# Reading a nanobody interface on YhbY

The surface covered here is a mostly helical patch on YhbY, a ribosome assembly RNA-binding protein from Desulfobacterales. It offers nonpolar side chains, charges of both signs and neighbouring loops to the binder, a nanobody of 112 residues.

Target sequence: MEKLKGFEKKYLRGLAHGRKPLVLIGQKGVTPALFKAIDAALDTHELIKIKFNDFKEKDQKAAACDDIETQTGAVLVGTIGHMAIFYRPQADPDRRKIIIPGRPAKKNLSNI

Starting nanobody: EVQLVESGGGLVQAGGSLRLSCVASGITESSYAMAWYRQPPGNERDWVATIRYDIPNYADSVKGRFTVSRDNAKNTLYLQMNSLEPEDTATYYCWDIKRDIWGQGTLVTVSS

All structures and binding effects below are inferred by computation, not observed in experiments. Numbering runs sequentially along each chain and follows no antibody scheme.

In the starting model, the binder's framework residues Y37 and W102 rest on target P32, and its W47 lies against target T70 and Q71. From CDR3, the third binding loop, W95 covers target P32, F35 and K36, while D100 forms a salt bridge with that lysine. Each step makes substitutions in the reference, the best design so far, and is judged against it.

## The acidic patch and its neighbours

The first step combines Y32F in CDR1 with T50Q and R52L in CDR2, and predicted affinity falls sharply. In the reference, binder Y32 hydrogen-bonds to target D39, and T50 only grazes target F35 and Q71. Binder R52 forms a salt bridge with D39 and lies against target R88, despite their like charges. The variant has no reliable pose. Phenylalanine lacks the hydroxyl and leucine the charge that served D39, a plausible cost, but the three substitutions cannot be separated.

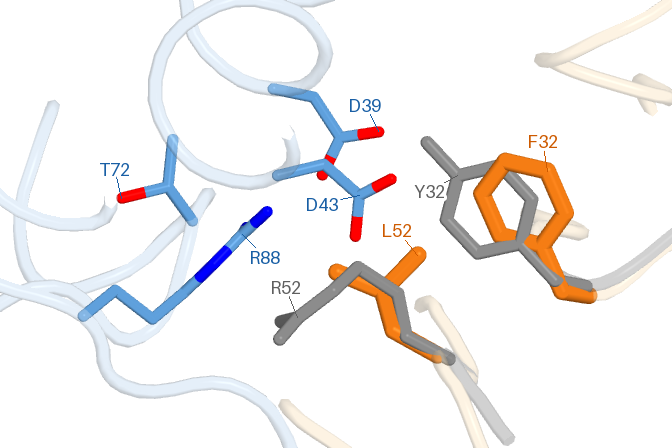
R52L and Y32F laid onto the reference pose near target D39, D43, T72 and R88, with old side chains gray, new ones orange and target residues blue. The close-ups each come from a single predicted structure, whose polar contacts are dashed; the discussion ignores those that don't recur across predictions.

The sequence containing R52Y alone is predicted to bind far more loosely. Again the model cannot place the binder with confidence. Tyrosine offers bulk and a hydroxyl but cannot form a salt bridge with target D39, which suggests that this pairing outweighs any repulsion from target R88.

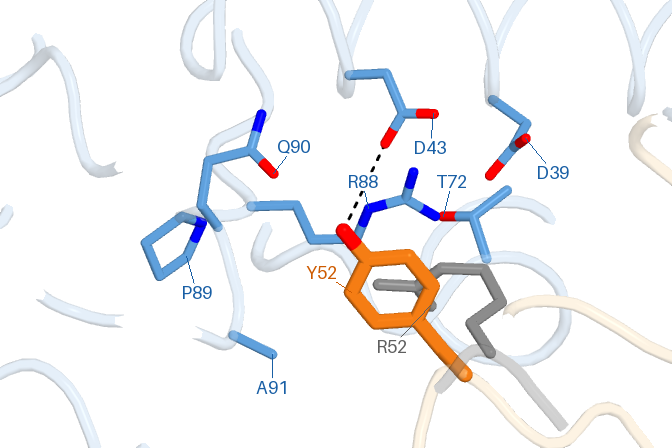
R52Y beside target D39, D43, R88 and A91.

Next, Y32K, I55A and I97V together make the binder stick more tightly in the model. Binder K32 trades the tyrosine's hydrogen bond to target D39 for a salt bridge with target D43. In CDR2, A55 gives up the isoleucine's contact with target A91. In CDR3, V97 keeps the packing on target F35 and adds K36. A positive charge suits these aspartates, although this step cannot apportion the credit. All three substitutions enter the reference.

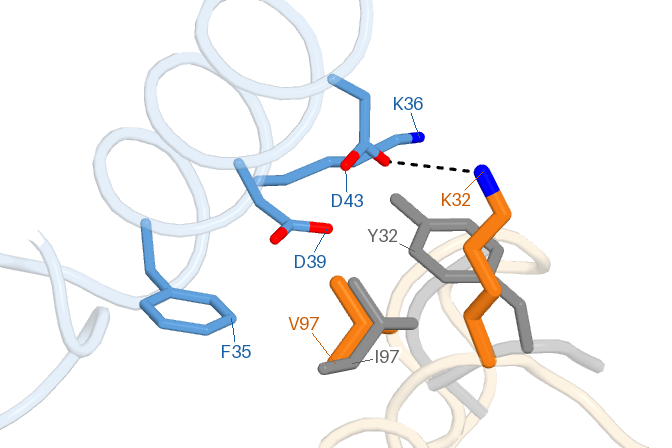
I97V and Y32K with target F35, K36, D39 and D43.

## CDR2 and the target's loops

If the binder takes on N57R, its engagement with the target is expected to improve. The CDR2 asparagine only brushes the target from T70 to G73, whereas arginine settles against G73, just past the end of a helix. Glycine leaves its backbone exposed, so a long side chain may find room to lie there. No salt bridge appears for the arginine. R57 is carried forward.

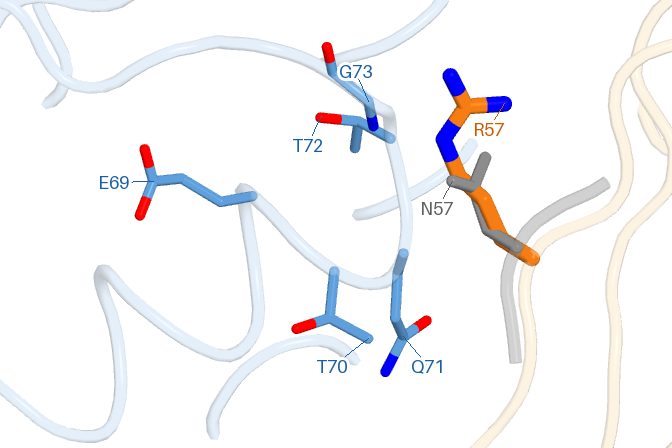
N57R beside the target stretch from E69 to G73.

The R52K variant is set against the reference, and its predicted binding is far inferior. By now binder R52 bridges to both target D39 and D43, and lysine yields no trustworthy pose despite keeping the charge. The site probably needs arginine's reach and its flat guanidinium group, which can donate hydrogen bonds in several directions.

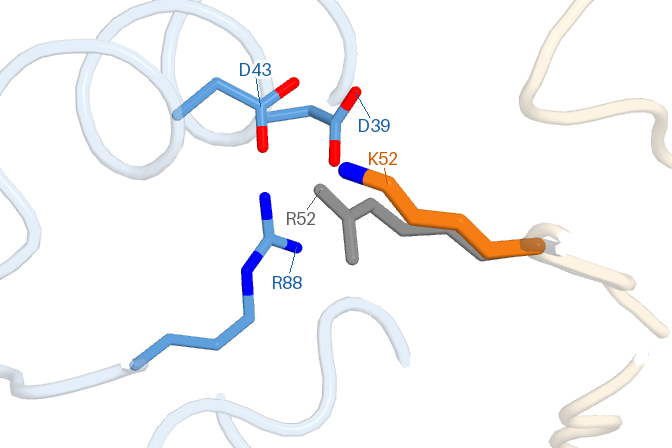
R52K laid onto the reference pose near target D39, D43 and R88.

With Y53R, also in CDR2, predicted affinity goes down. The tyrosine rests on target A91, while the arginine finds no lasting partner. An aromatic ring seems a better neighbour for this small nonpolar residue than a flexible, charged chain, so Y53 stays.

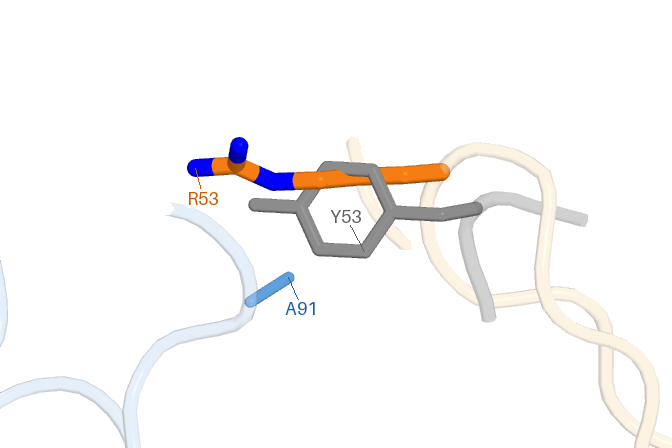
Y53R near target A91.

## The helix face from F35 to D39

The sequence containing V97Y and K98N, both in CDR3, is computed to bind more tightly. Like the valine, binder Y97 packs against target F35 and K36, but it also reaches D39, hydrogen-bonds to it, and makes a hydrogen bond with K36 involving the backbone. Position 98 hardly meets K36 with either side chain.

Elsewhere, binder K32 adds a salt bridge to D39 and R52 packs against that aspartate, while the packing of R52 on target R88 and of Y53 on target A91 disappears. Tyrosine plausibly suits the spot because its ring covers nonpolar atoms while its hydroxyl can serve a carboxylate. Its effect is not isolated from K98N, however, and both join the reference.

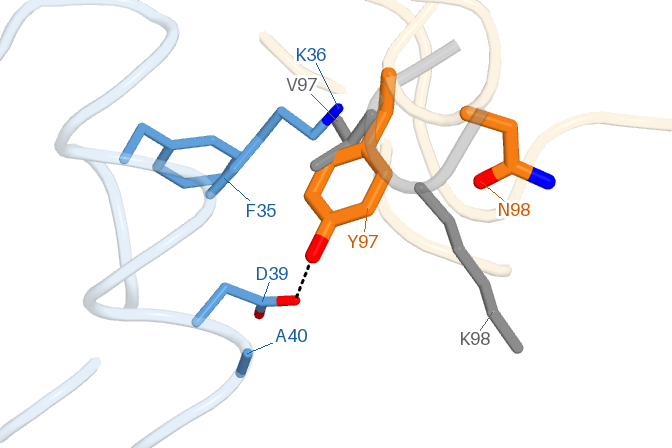
V97Y and K98N with target F35, K36, D39 and A40.

Restoring three starting residues through A55I, R57N and Y97I makes the binder stick far less tightly in the model. Binder I55 has no stable contact, N57 loses the packing on target G73, and I97 retains only target F35. The K32 salt bridge to target D39 also goes, and R52 shifts its packing from D39 back to R88. The changes at 57 and 97 are the likelier causes.

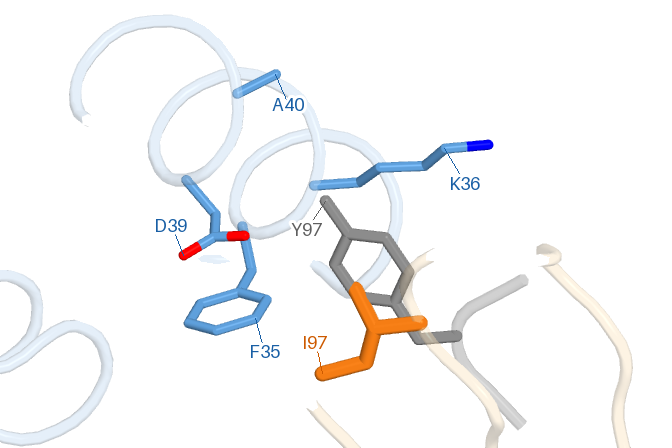
Y97I with target F35, K36, D39 and A40.

## CDR2 and CDR3 along the helices

If the binder takes on Y58R, its predicted engagement is about the same. This CDR2 position only skims target T70 as either tyrosine or arginine, so the new charge has little to act on. The reference keeps Y58.

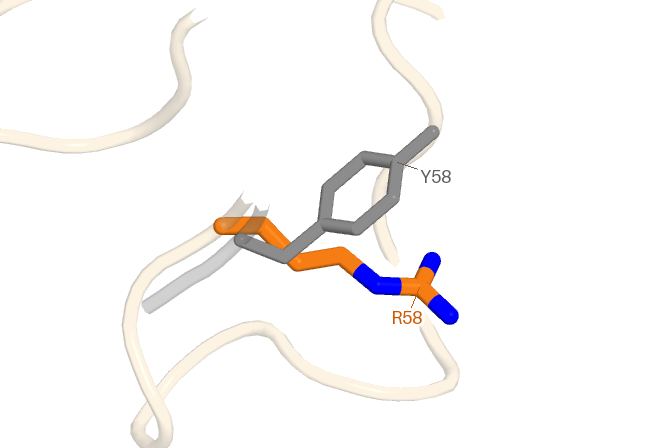
Y58R, with no target residue close enough to be drawn.

Set against the reference, the variant with R57T and Y97L shows far inferior predicted binding. Binder T57 exchanges packing on target G73 for a hydrogen bond to the backbone of Q71. L97 still covers target F35, K36 and D39, but the tyrosine's hydrogen bonds vanish, along with the K32 bridge and R52 packing at D39. New packing by binder T50, R52 and D100 on target F35, R88 and K36, respectively, does not compensate. Covering the same residues may not be enough, though R57T could share the blame.

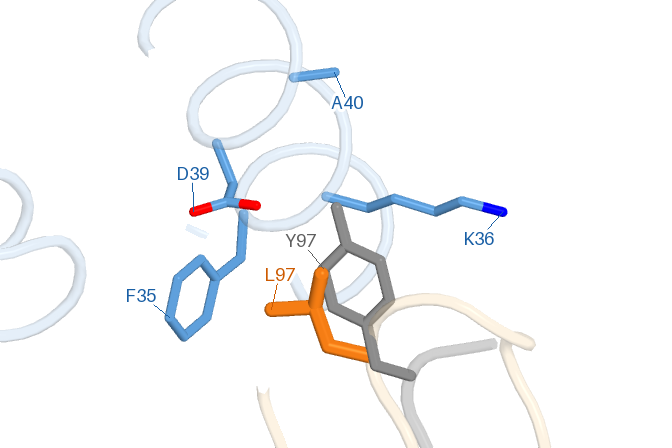
Y97L with target F35, K36, D39 and A40.

For K32Y, Y97I and N98K together, predicted affinity is sharply down. Binder Y32 packs on and hydrogen-bonds to target D39, but the lysine's salt bridges to D39 and D43 are gone. I97 touches only target F35, and K98 stays peripheral. Binder R52, Y53 and D100 regain their starting packing partners, apparently a poor exchange for the network around the aspartates.

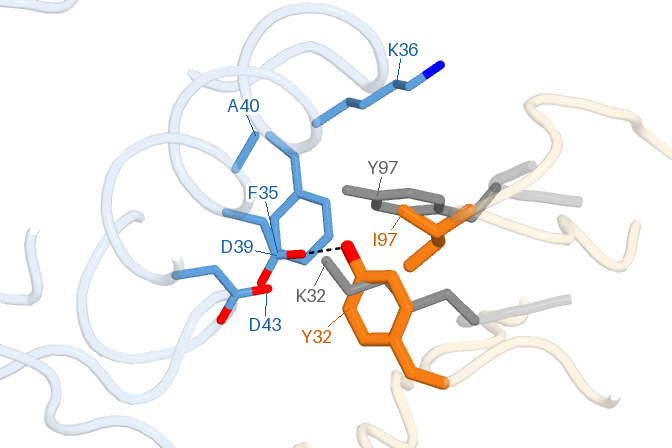
Y97I and K32Y with target F35, K36, D39, A40 and D43.

The sequence containing A55T and Y97V is predicted to bind more loosely. Binder position 55 has no steady partner before or after. Valine keeps target F35 and K36 but loses D39 and the hydrogen bonds. Although binder D100 recovers its salt bridge with K36, K32 again loses its bridge to D39. That recurring loss hints that Y97 helps organise its neighbours around this aspartate.

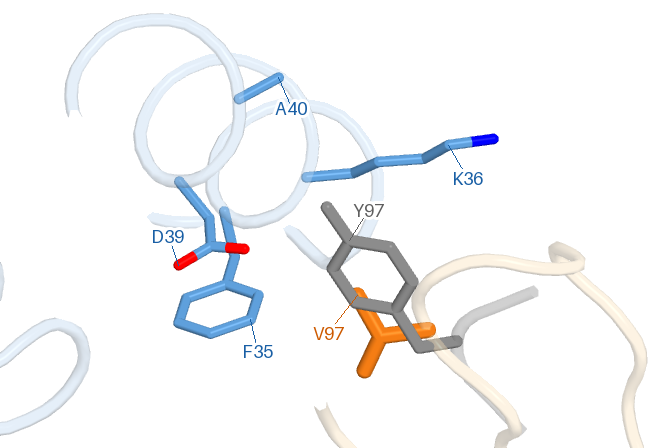
Y97V with target F35, K36, D39 and A40.

With T50W and N98D, the binder is expected to stick far less tightly. Where threonine barely reached target F35, W50 presses on F35 and D39 and hydrogen-bonds to the backbone of Q71. Binder D98, replacing a peripheral asparagine, gains a backbone hydrogen bond with target K36, and R57 gains a hydrogen bond to the backbone of target T70. Yet binder Y97 loses its packing on F35. The bulky tryptophan may crowd it aside, or the added negative charge may be unwelcome near the target's aspartates. New contacts do not guarantee a better fit.

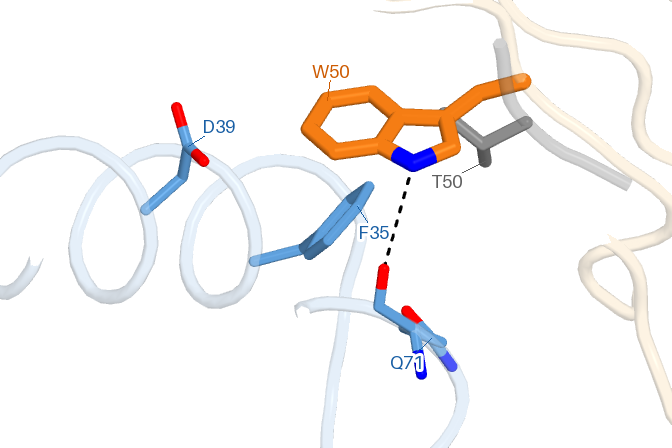
T50W with target F35, D39 and Q71.

## The rim and centre of the site

If the binder takes on K32L, R57M and Y97T, its engagement will likely be severely impaired. No dependable pose emerges. Leucine cannot form the salt bridges with target D39 and D43, methionine lacks arginine's charged tip near target G73, and threonine is probably too short to span F35 to D39. Any of these could contribute.

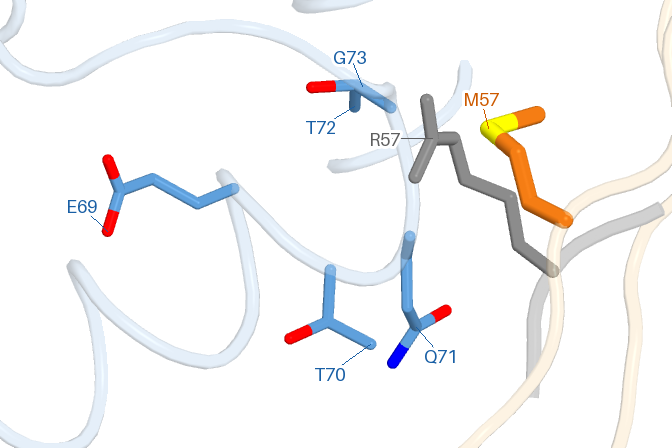
R57M beside the target stretch from E69 to G73.

The variant with R57D and Y58F proves far inferior to the reference in predicted binding. It too lacks a credible pose. Since binder position 58 tolerated arginine, suspicion falls on R57D, which shortens the side chain facing target G73 and puts a negative charge near target E69. This remains an inference, as neither substitution is tested alone.

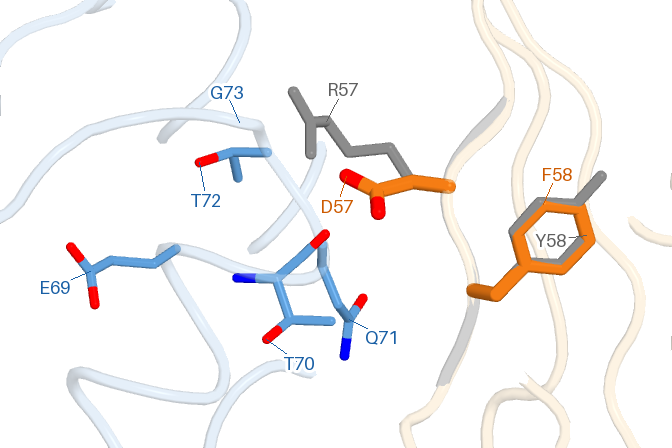
R57D and Y58F laid onto the reference pose near target E69 to G73.

For N98Q, predicted affinity is essentially flat. Both amides make only glancing contact with target K36, so the extra length seems to add nothing. The binder keeps N98.

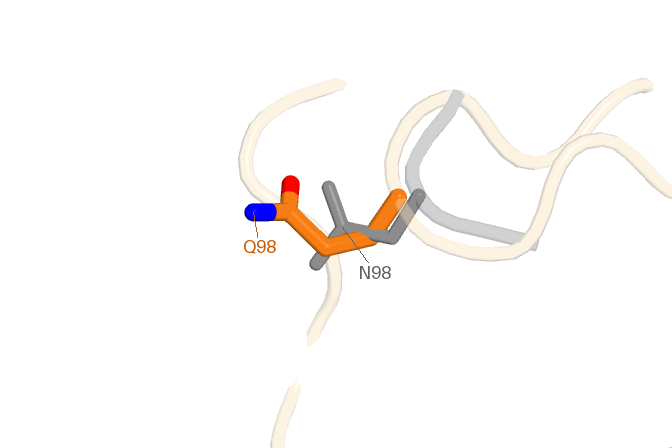
N98Q, with no target residue close enough to be drawn.

The sequence containing K32N is predicted to bind more loosely. Binder K32 bridges to target D39 and D43, while the shorter, neutral asparagine holds no stable contact. This single substitution supports the value of a long, positive side chain here.

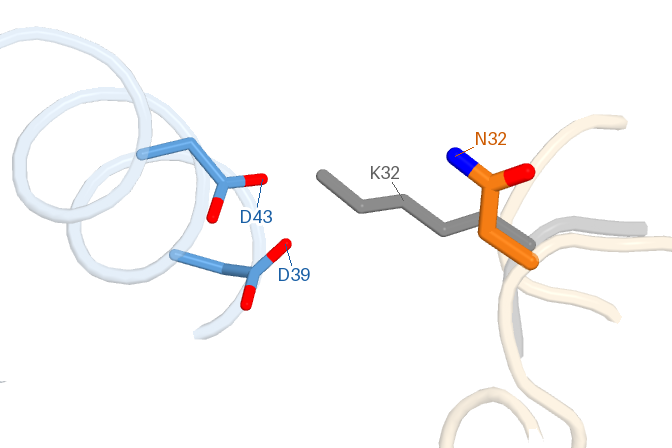
K32N near target D39 and D43.

Together, R52Y, W95Y and D100W make the binder stick far less tightly in the model, which finds no convincing pose. They remove the arginine that pairs with target D39 and D43, shrink the ring covering target P32, F35 and K36, and add bulk where binder D100 only brushed K36. R52Y was already very costly alone, so little can be concluded about the other two.

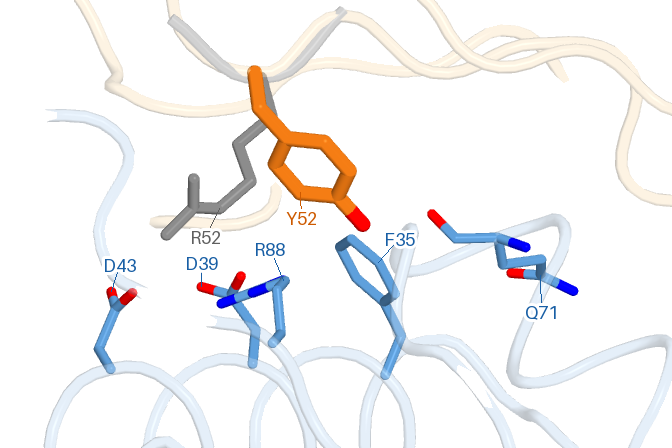
R52Y laid onto the reference pose near target F35, D39, D43, Q71 and R88.

## What this target wants

The best design overall carries Y32K, I55A, N57R, I97Y and K98N. Its modelled interface is confident, and its predicted binding is far better than that of the starting nanobody.

Final nanobody: EVQLVESGGGLVQAGGSLRLSCVASGITESSKAMAWYRQPPGNERDWVATIRYDAPRYADSVKGRFTVSRDNAKNTLYLQMNSLEPEDTATYYCWDYNRDIWGQGTLVTVSS

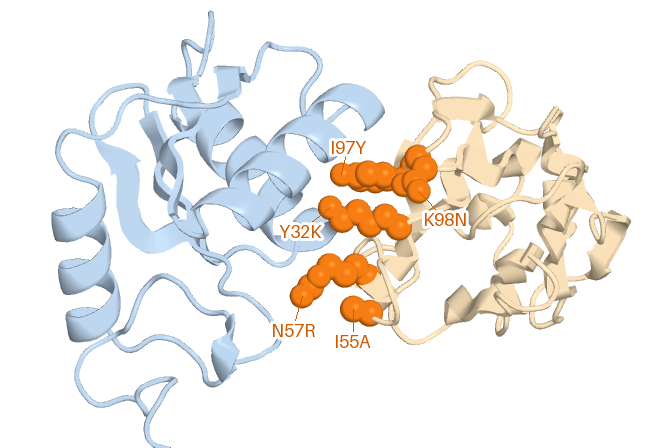
The whole final complex, with the target pale blue, the binder pale orange and side chains that differ from the start as orange spheres.

The predictions favor long, positive side chains facing target D39 and D43: lysine at binder position 32 and specifically arginine at 52. They favor tyrosine at binder 97, packing along target F35, K36 and D39 while supplying hydrogen bonds, and arginine at binder 57 against target G73. Binder Y37, W95 and W102 cover target P32, and W47 rests on target T70 and Q71, although none of these aromatics is varied alone.

The binder's positions 58 and 98 tolerate the single substitutions tried, and 55 needs no lasting contact. The predictions argue against replacing R52, neutralising K32 or putting arginine at 53. From combined substitutions, they also caution against aliphatic residues at 97, a negative charge at 57, and tryptophan at 50 together with aspartate at 98.